The target is a Nudix hydrolase domain-containing protein from Rhodosorus marinus, or possibly one domain of it. Its site is a largely hydrophobic stretch of strands, bordered by loops and a helix.

Target sequence: MVDDAQMIRVGLGVFIERGSKFLIGKRIGSHGSGTWGLPGGYLEFGESFEECARREAREETGLELGSQVSVVTAVNNIFEEEMKHTVTIFVRGTSAEGTPKVMEPSKCENWMWVDWDQELPSPLFLPLEQLAMKGDGLGFLAKKP

Starting minibinder, 67 residues: MSELEREIDEFRQRVEGDDLPDEIKRSLLQFVYVLFQMIENGLDDSIIRIMLQLIINNYRRQRRRQR

This is the structural model for those sequences.
Amino acid sequence: MVDDAQMIRVGLGVFIERGSKFLIGKRIGSHGSGTWGLPGGYLEFGESFEECARREAREETGLELGSQVSVVTAVNNIFEEEMKHTVTIFVRGTSAEGTPKVMEPSKCENWMWVDWDQELPSPLFLPLEQLAMKGDGLGFLAKKP
Amino acid sequence: MSELEREIDEFRQRVEGDDLPDEIKRSLLQFVYVLFQMIENGLDDSIIRIMLQLIINNYRRQRRRQR
């Protein structure tokens, strides 16, 4: 149960796309450890969604996003075991070059490229799971941003 | 100014005028900034209204705890 006094944190999940694939990684060391999620993290004060997406992509994977970063949606997540309440902003952008690196090995085990229309690694980090199970799921990735 | 933008701005003004602790006000006002970014980035109004209600409810809980 989330504490009534707890503030809602805002984070980003970044679909880093290359061709028909996007980047996913296995989380370790924090909430959702052992689950597969997107690069991302908490929005900093005064930071735009695009600024956060570019920062998190660089900090976690070493990849640079191209000129087009677009917002997909937002989801509300309550992590009852961790007593956390977050709103996750999902954004998408392409990264044409470079090999993703595990820049924060205490937080991520590995990165891999997956196709949105094939079976994803399991289990998924809750915000990504929620997005994938609603409406058309990840079908928006079939279209250019 | 759209109706949604007016509602968000009214909430911002209410938070700014409240005597809540500065740390709480900063967090609430950061969320207001996020709501405007959602508008600028073209998120569906129905999603934004859900998020607005979430933070309004949070604000009300914060006020109750300060009494």

All structures and binding outcomes here are predicted rather than measured. Each trial alters the template, the best binder so far.

## Trial 1

Does Tyr33→Trp + Met51→Lys weaken the interaction? Binder Tyr33 touches target Gly46, while Met51 rests against target Ala74, Val75 and Val87.

Yes, predicted binding weakens greatly, and no reliable pose emerges. Burying lysine's charge among nonpolar side chains is a plausible cause, though neither substitution is tested alone.

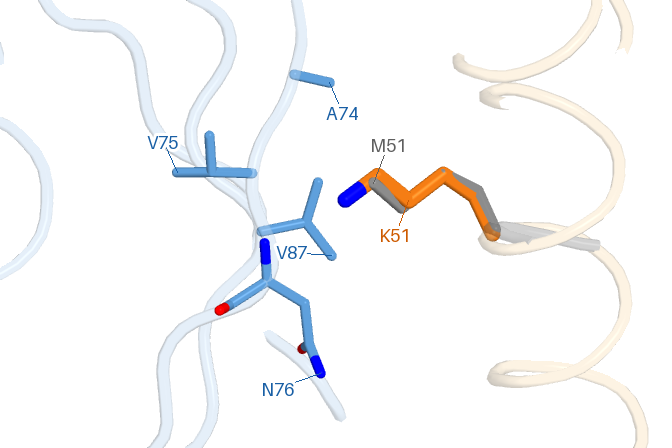
Met51→Lys overlaid on the earlier pose near target Ala74, Val75 and Val87, with the old side chain gray, the new orange and the target's residues blue. Only one of the repeated predictions is pictured each time, with dashes for its possible hydrogen bonds; the text follows the consensus of the predictions, so the two can differ.

## Trial 2

Is Val34→Ala + Arg65→Leu positive, negative or null for affinity? Val34 contacts target Val10 and Phe49; Arg65 forms a salt bridge with target Asp3.

Positive, by prediction, and this becomes the template. Ala34 keeps both partners, Leu65 trades the salt bridge for target Ala5, and binder Ile24 reaches target Met7. Alanine may let helix 2 settle more comfortably, but either substitution could be responsible.

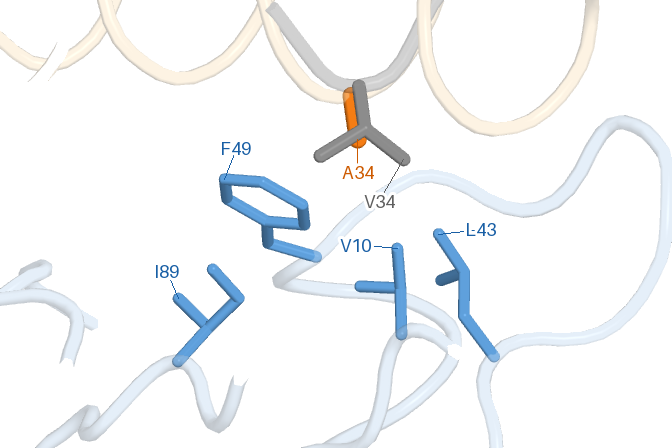
Val34→Ala beside target Val10 and Phe49.

## Trial 3

True or false: Ala34→Ser, facing target Val10 and Phe49, changes binding very little?

True, as modelled, and the template stays. The pose differs, however, with Ser34 retaining only target Phe49. Serine's small size may make its polarity tolerable.

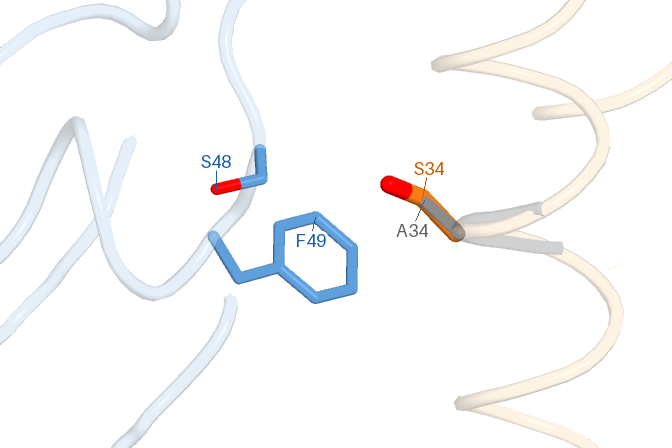
Ala34→Ser near target Ser48 and Phe49, with the old binder overlaid on the new pose.

## Trial 4

How does Gln30→Thr + Met51→Lys compare with the template? Gln30 hydrogen-bonds to the target backbone at Leu43 and Glu44 and touches its Phe45; Met51 covers target Ala74, Val75 and Val87.

It is predicted to fall far short, with no dependable placement. The lysine shared with trial 1 again suggests a cost for burying charge.

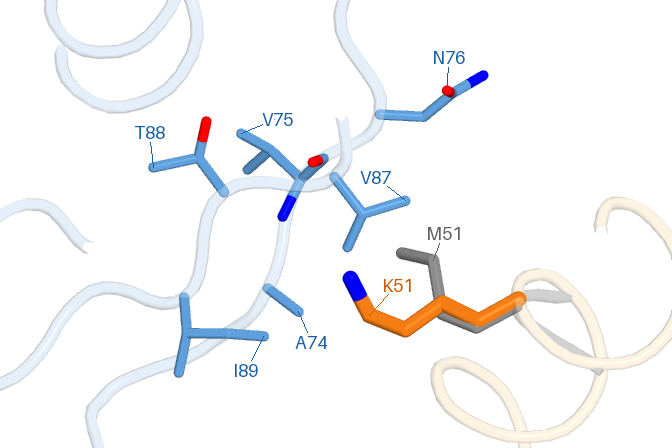
Met51→Lys overlaid on the earlier pose near target Ala74, Val75 and Val87.

## Trial 5

Is Phe31→Ile helpful, harmful or neutral? Phe31 nestles against target Ile8, Val10 and Val87.

Very harmful in the prediction, which cannot place the binder confidently. Isoleucine is hydrophobic too, but probably cannot fill the space the broad ring occupies.

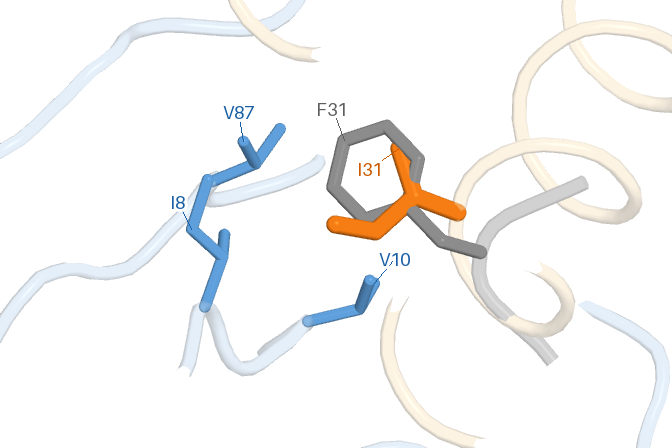
Phe31→Ile beside target Ile8, Val10 and Val87.

## Trial 6

What outcome is expected for Gln30→Trp + Gln37→Phe? Gln30 meets the target's Leu43–Phe45 loop. Gln37 hydrogen-bonds to the target backbone at Glu47 and Phe49 and lies against its Ser48 and Phe49.

Binding is expected to be severely impaired, and no convincing pose appears. Bulky aromatics probably cannot replace the amides' backbone bonds, though their separate effects are unknown.

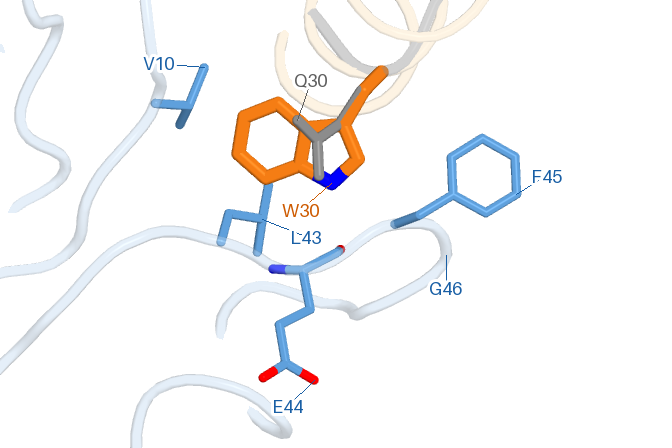
Gln30→Trp overlaid on the earlier pose near target Leu43, Glu44 and Phe45.

## Trial 7

Does Gln37→Asp + Leu54→Met weaken the interaction? Gln37 bonds to the backbone of target Glu47 and Phe49; Leu54 touches target Asn76.

Yes, modelled binding weakens sharply, leaving the pose uncertain. Aspartate may be too short for those bonds and brings negative charge near target Glu47. Methionine could also contribute.

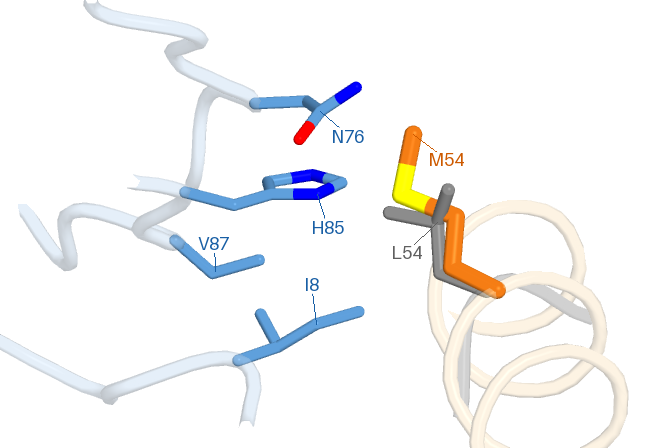
Leu54→Met overlaid on the earlier pose near target Ile8 and Asn76.

## Trial 8

Is Ser27→Asn positive, negative or null for affinity? Ser27 leans on target Met7.

Positive, as computed, and it is carried forward. Asn27 keeps that contact and hydrogen-bonds to the backbone of target Ile8. Target Met7 gains binder Glu23 as a neighbor while losing binder Ile24, Leu28 and Gln62. The longer amide's reach to the backbone likely explains the gain.

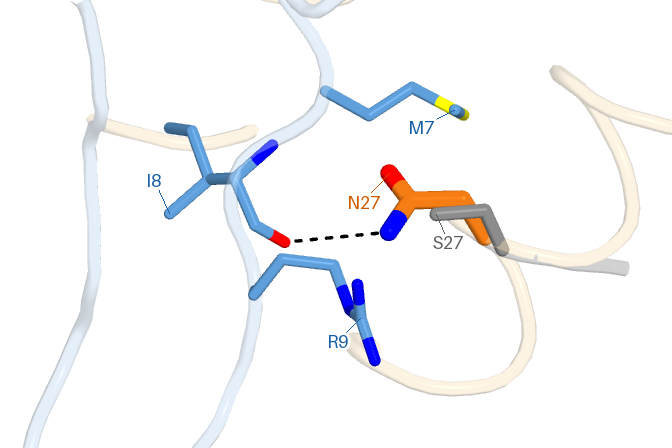
Ser27→Asn beside target Met7, Ile8 and Arg9.

## Trial 9

True or false: Phe31→Met + Ile47→Val changes binding very little? Phe31 contacts target Ile8, Val10 and Val87; Ile47 grazes target Thr73 and Ala74.

False; predicted binding deteriorates greatly. Met31 retains only target Ile8, and Val47 brushes target Ala74. Binder Leu65 gains contact with target Ala5, but Gln37 and Asn58 lose their bonds to target Glu47 and Gln6, respectively. Losing the ring is the likelier cause, given trial 5.

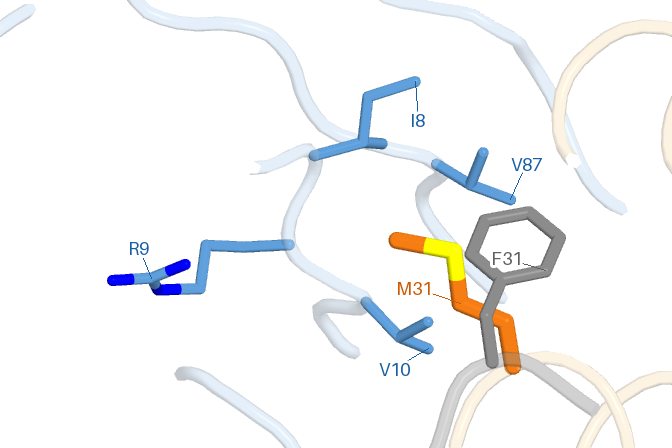
Phe31→Met beside target Ile8, Val10 and Val87.

## Trial 10

How does Leu54→Phe compare with the template, where Leu54 touches target Ile8 and Asn76?

Its predicted affinity falls far short. Phe54 keeps target Asn76 but loses Ile8, suggesting that a rigid ring fits this space less well than branched leucine.

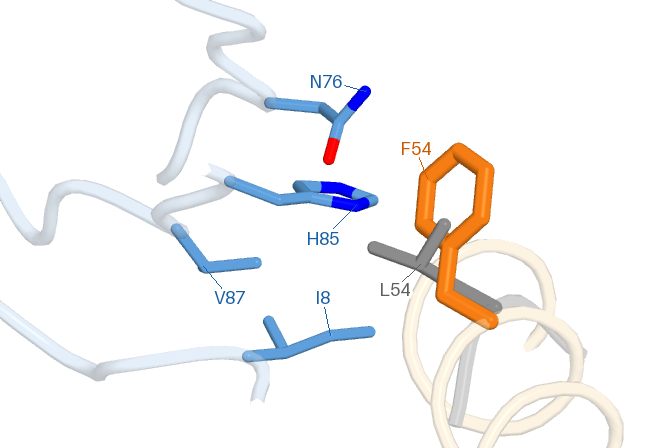
Leu54→Phe beside target Ile8, Asn76 and His85.

## Trial 11

Is Gln37→Val + Met38→Ser helpful, harmful or neutral? Both original residues contact target Phe49, and Gln37 supplies its backbone bonds.

Very harmful to modelled binding, with no trustworthy pose. Valine's side chain cannot hydrogen-bond and serine offers little nonpolar surface, so both may loosen this region.

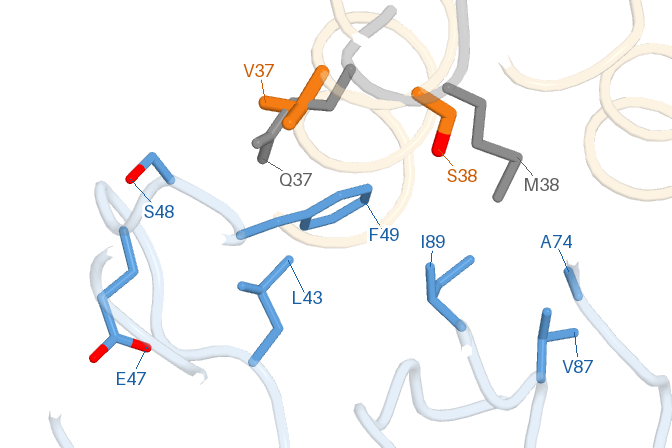
Gln37→Val + Met38→Ser near target Glu47, Ser48 and Phe49.

## Trial 12

What outcome is expected for Gln37→Tyr + Met38→Ala, replacing the same pair against target Phe49?

Binding is expected to be heavily impaired, and the placement is unresolved. Tyrosine probably cannot reproduce glutamine's bonding geometry, while alanine removes most of methionine's bulk.

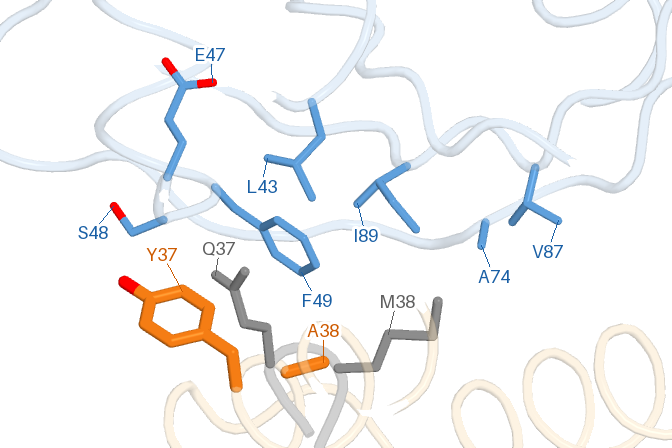
Gln37→Tyr + Met38→Ala near target Glu47, Phe49 and Ala74.

## Trial 13

Does Tyr33→Asn + Asn58→His weaken the interaction? Tyr33 now lacks a consistent partner; Asn58 bonds to the backbone of target Gln6 and touches target Ile8.

Yes, predicted binding weakens. His58 keeps the bond and contacts target Gln6, Met7 and Ile8, while Asn33 skims target Phe45. Binder Glu23 and Gln62 reach target Val2 and Gln6, respectively. These contacts do not explain the decline.

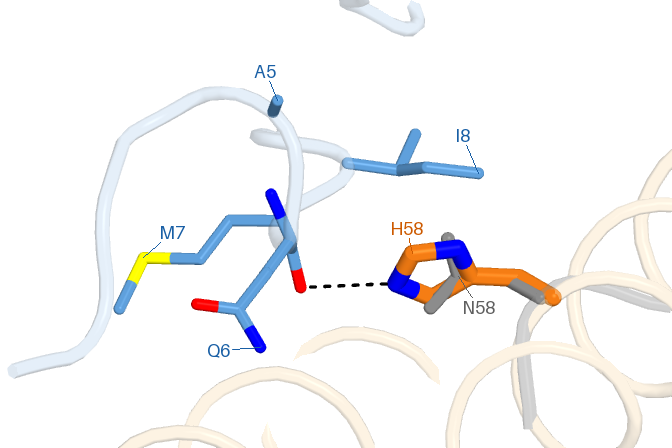
Asn58→His beside target Gln6, Met7 and Ile8.

## Trial 14

Is Ile24→Val positive, negative or null for affinity? Ile24 only grazes target Met7.

Null, by prediction, so the template stands. Val24 makes the same faint contact, and trimming such a peripheral side chain presumably costs little.

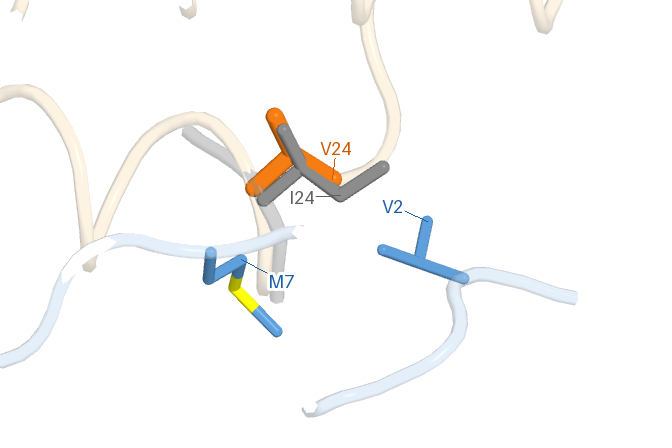
Ile24→Val near target Val2 and Met7.

## Trial 15

True or false: Gln37→Asn changes binding very little? Gln37 bonds to the target backbone at Glu47 and Phe49 and contacts its Ser48 and Phe49.

False; computed binding deteriorates steeply. Asn37 still touches target Phe49 but loses the hydrogen bonds. One methylene shorter, the same amide apparently cannot reach, a geometric demand consistent with every other replacement here.

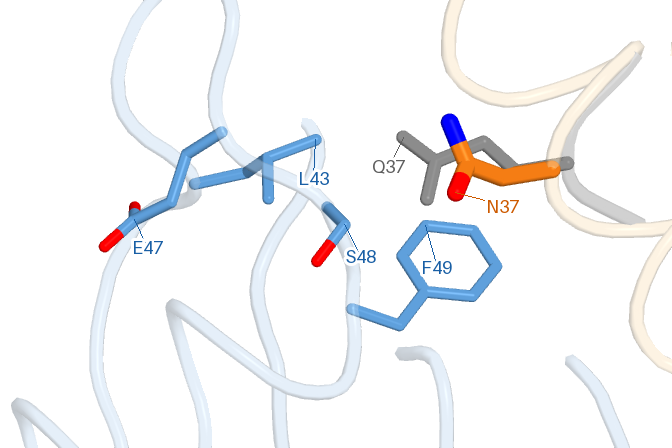
Gln37→Asn beside target Glu47, Ser48 and Phe49.

## Trial 16

How does Gln30→Thr + Tyr33→Ser compare with the template? Gln30 bonds to the backbone of target Leu43 and touches target Phe45; Tyr33 has no lasting contact.

It is predicted to outperform the template, and replaces it. Thr30 sits against target Leu43 and Phe45 without the bond, while Ser33 remains unengaged. Threonine's methyl group may suit these nonpolar neighbors, although neither substitution is isolated. This also points toward lysine as the problem in trial 4.

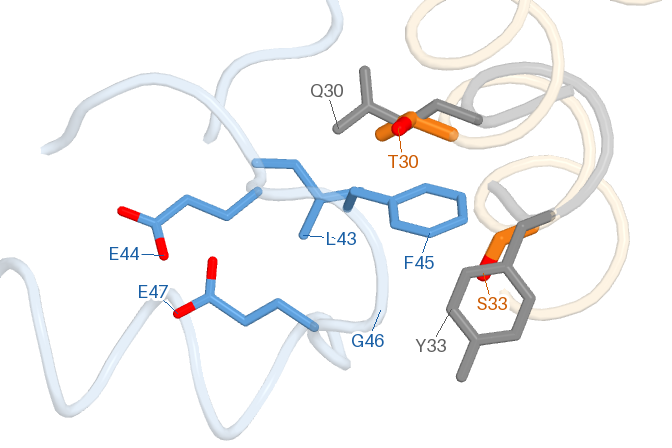
Gln30→Thr + Tyr33→Ser near target Leu43, Phe45 and Gly46.

## Trial 17

Is Arg67→Gln helpful, harmful or neutral? Terminal Arg67 has no regular target partner.

Neutral, as modelled, and it is not kept. Gln67 is equally unengaged, which probably explains why removing the charge matters little.

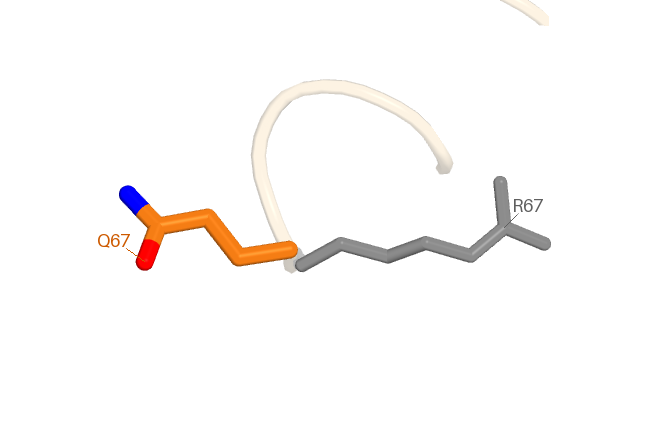
Arg67→Gln, with no target residue close enough to draw.

## Trial 18

What outcome is expected for Met51→Lys + Gln62→Phe? Met51 covers target Ala74, Val75 and Val87; Gln62 lightly brushes target Ala5, Gln6 and Met7.

Greatly impaired binding is expected, with no credible pose. Lysine fares alike with each companion substitution, strengthening the inference that this patch disfavors charge.

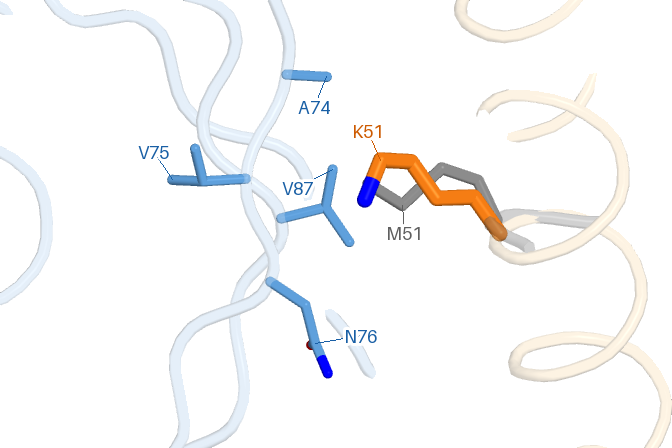
Met51→Lys overlaid on the earlier pose near target Ala74, Val75 and Val87.

## Trial 19

Does Phe31→Tyr + Ala34→Arg weaken the interaction? Phe31 meets target Ile8, Val10 and Val87; Ala34 meets target Val10 and Phe49.

Yes, predicted binding weakens drastically, and the binder cannot be placed reliably. The added hydroxyl, the long charged arginine, or both may disrupt this snug hydrophobic center.

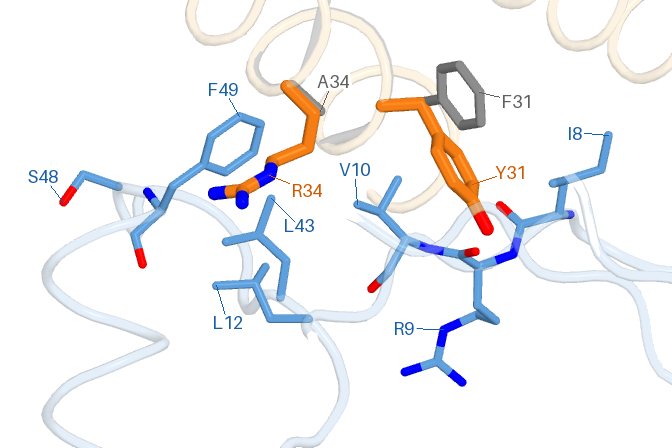
Phe31→Tyr + Ala34→Arg overlaid on the earlier pose near target Ile8, Val10 and Phe49.

## What the target wants

The best design comes from trial 16 and carries Ser27→Asn + Gln30→Thr + Tyr33→Ser + Val34→Ala + Arg65→Leu. It is predicted to bind far better than the start, with a confidently modelled interface.

Final sequence: MSELEREIDEFRQRVEGDDLPDEIKRNLLTFVSALFQMIENGLDDSIIRIMLQLIINNYRRQRRLQR

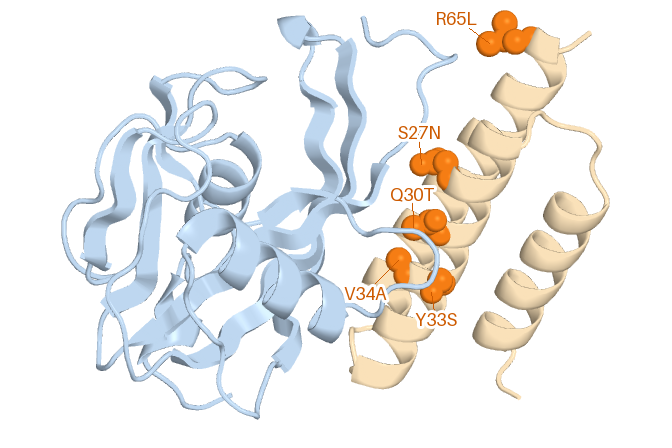
The final complex, with the target pale blue, the binder pale orange and side chains changed from the start as orange spheres.

The predictions favor a closely fitted hydrophobic center on binder helices 2 and 3: Phe31 against target Ile8, Val10 and Val87, Met51 over target Ala74, Val75 and Val87, and Leu54 beside target Asn76. A small residue suits binder position 34. Support for binder Met51, Met38, Thr30, Ser33 and Leu65 comes only from paired substitutions.

Around that center, they favor amides that reach the target backbone: binder Gln37 to target Glu47 and Phe49, Asn27 to target Ile8 and, less certainly, Asn58 to target Gln6. Binder positions 24 and 67 tolerate the changes tried. The predictions argue against replacing binder Phe31 or Gln37, putting phenylalanine at 54, and probably introducing positive charge at 34 or 51.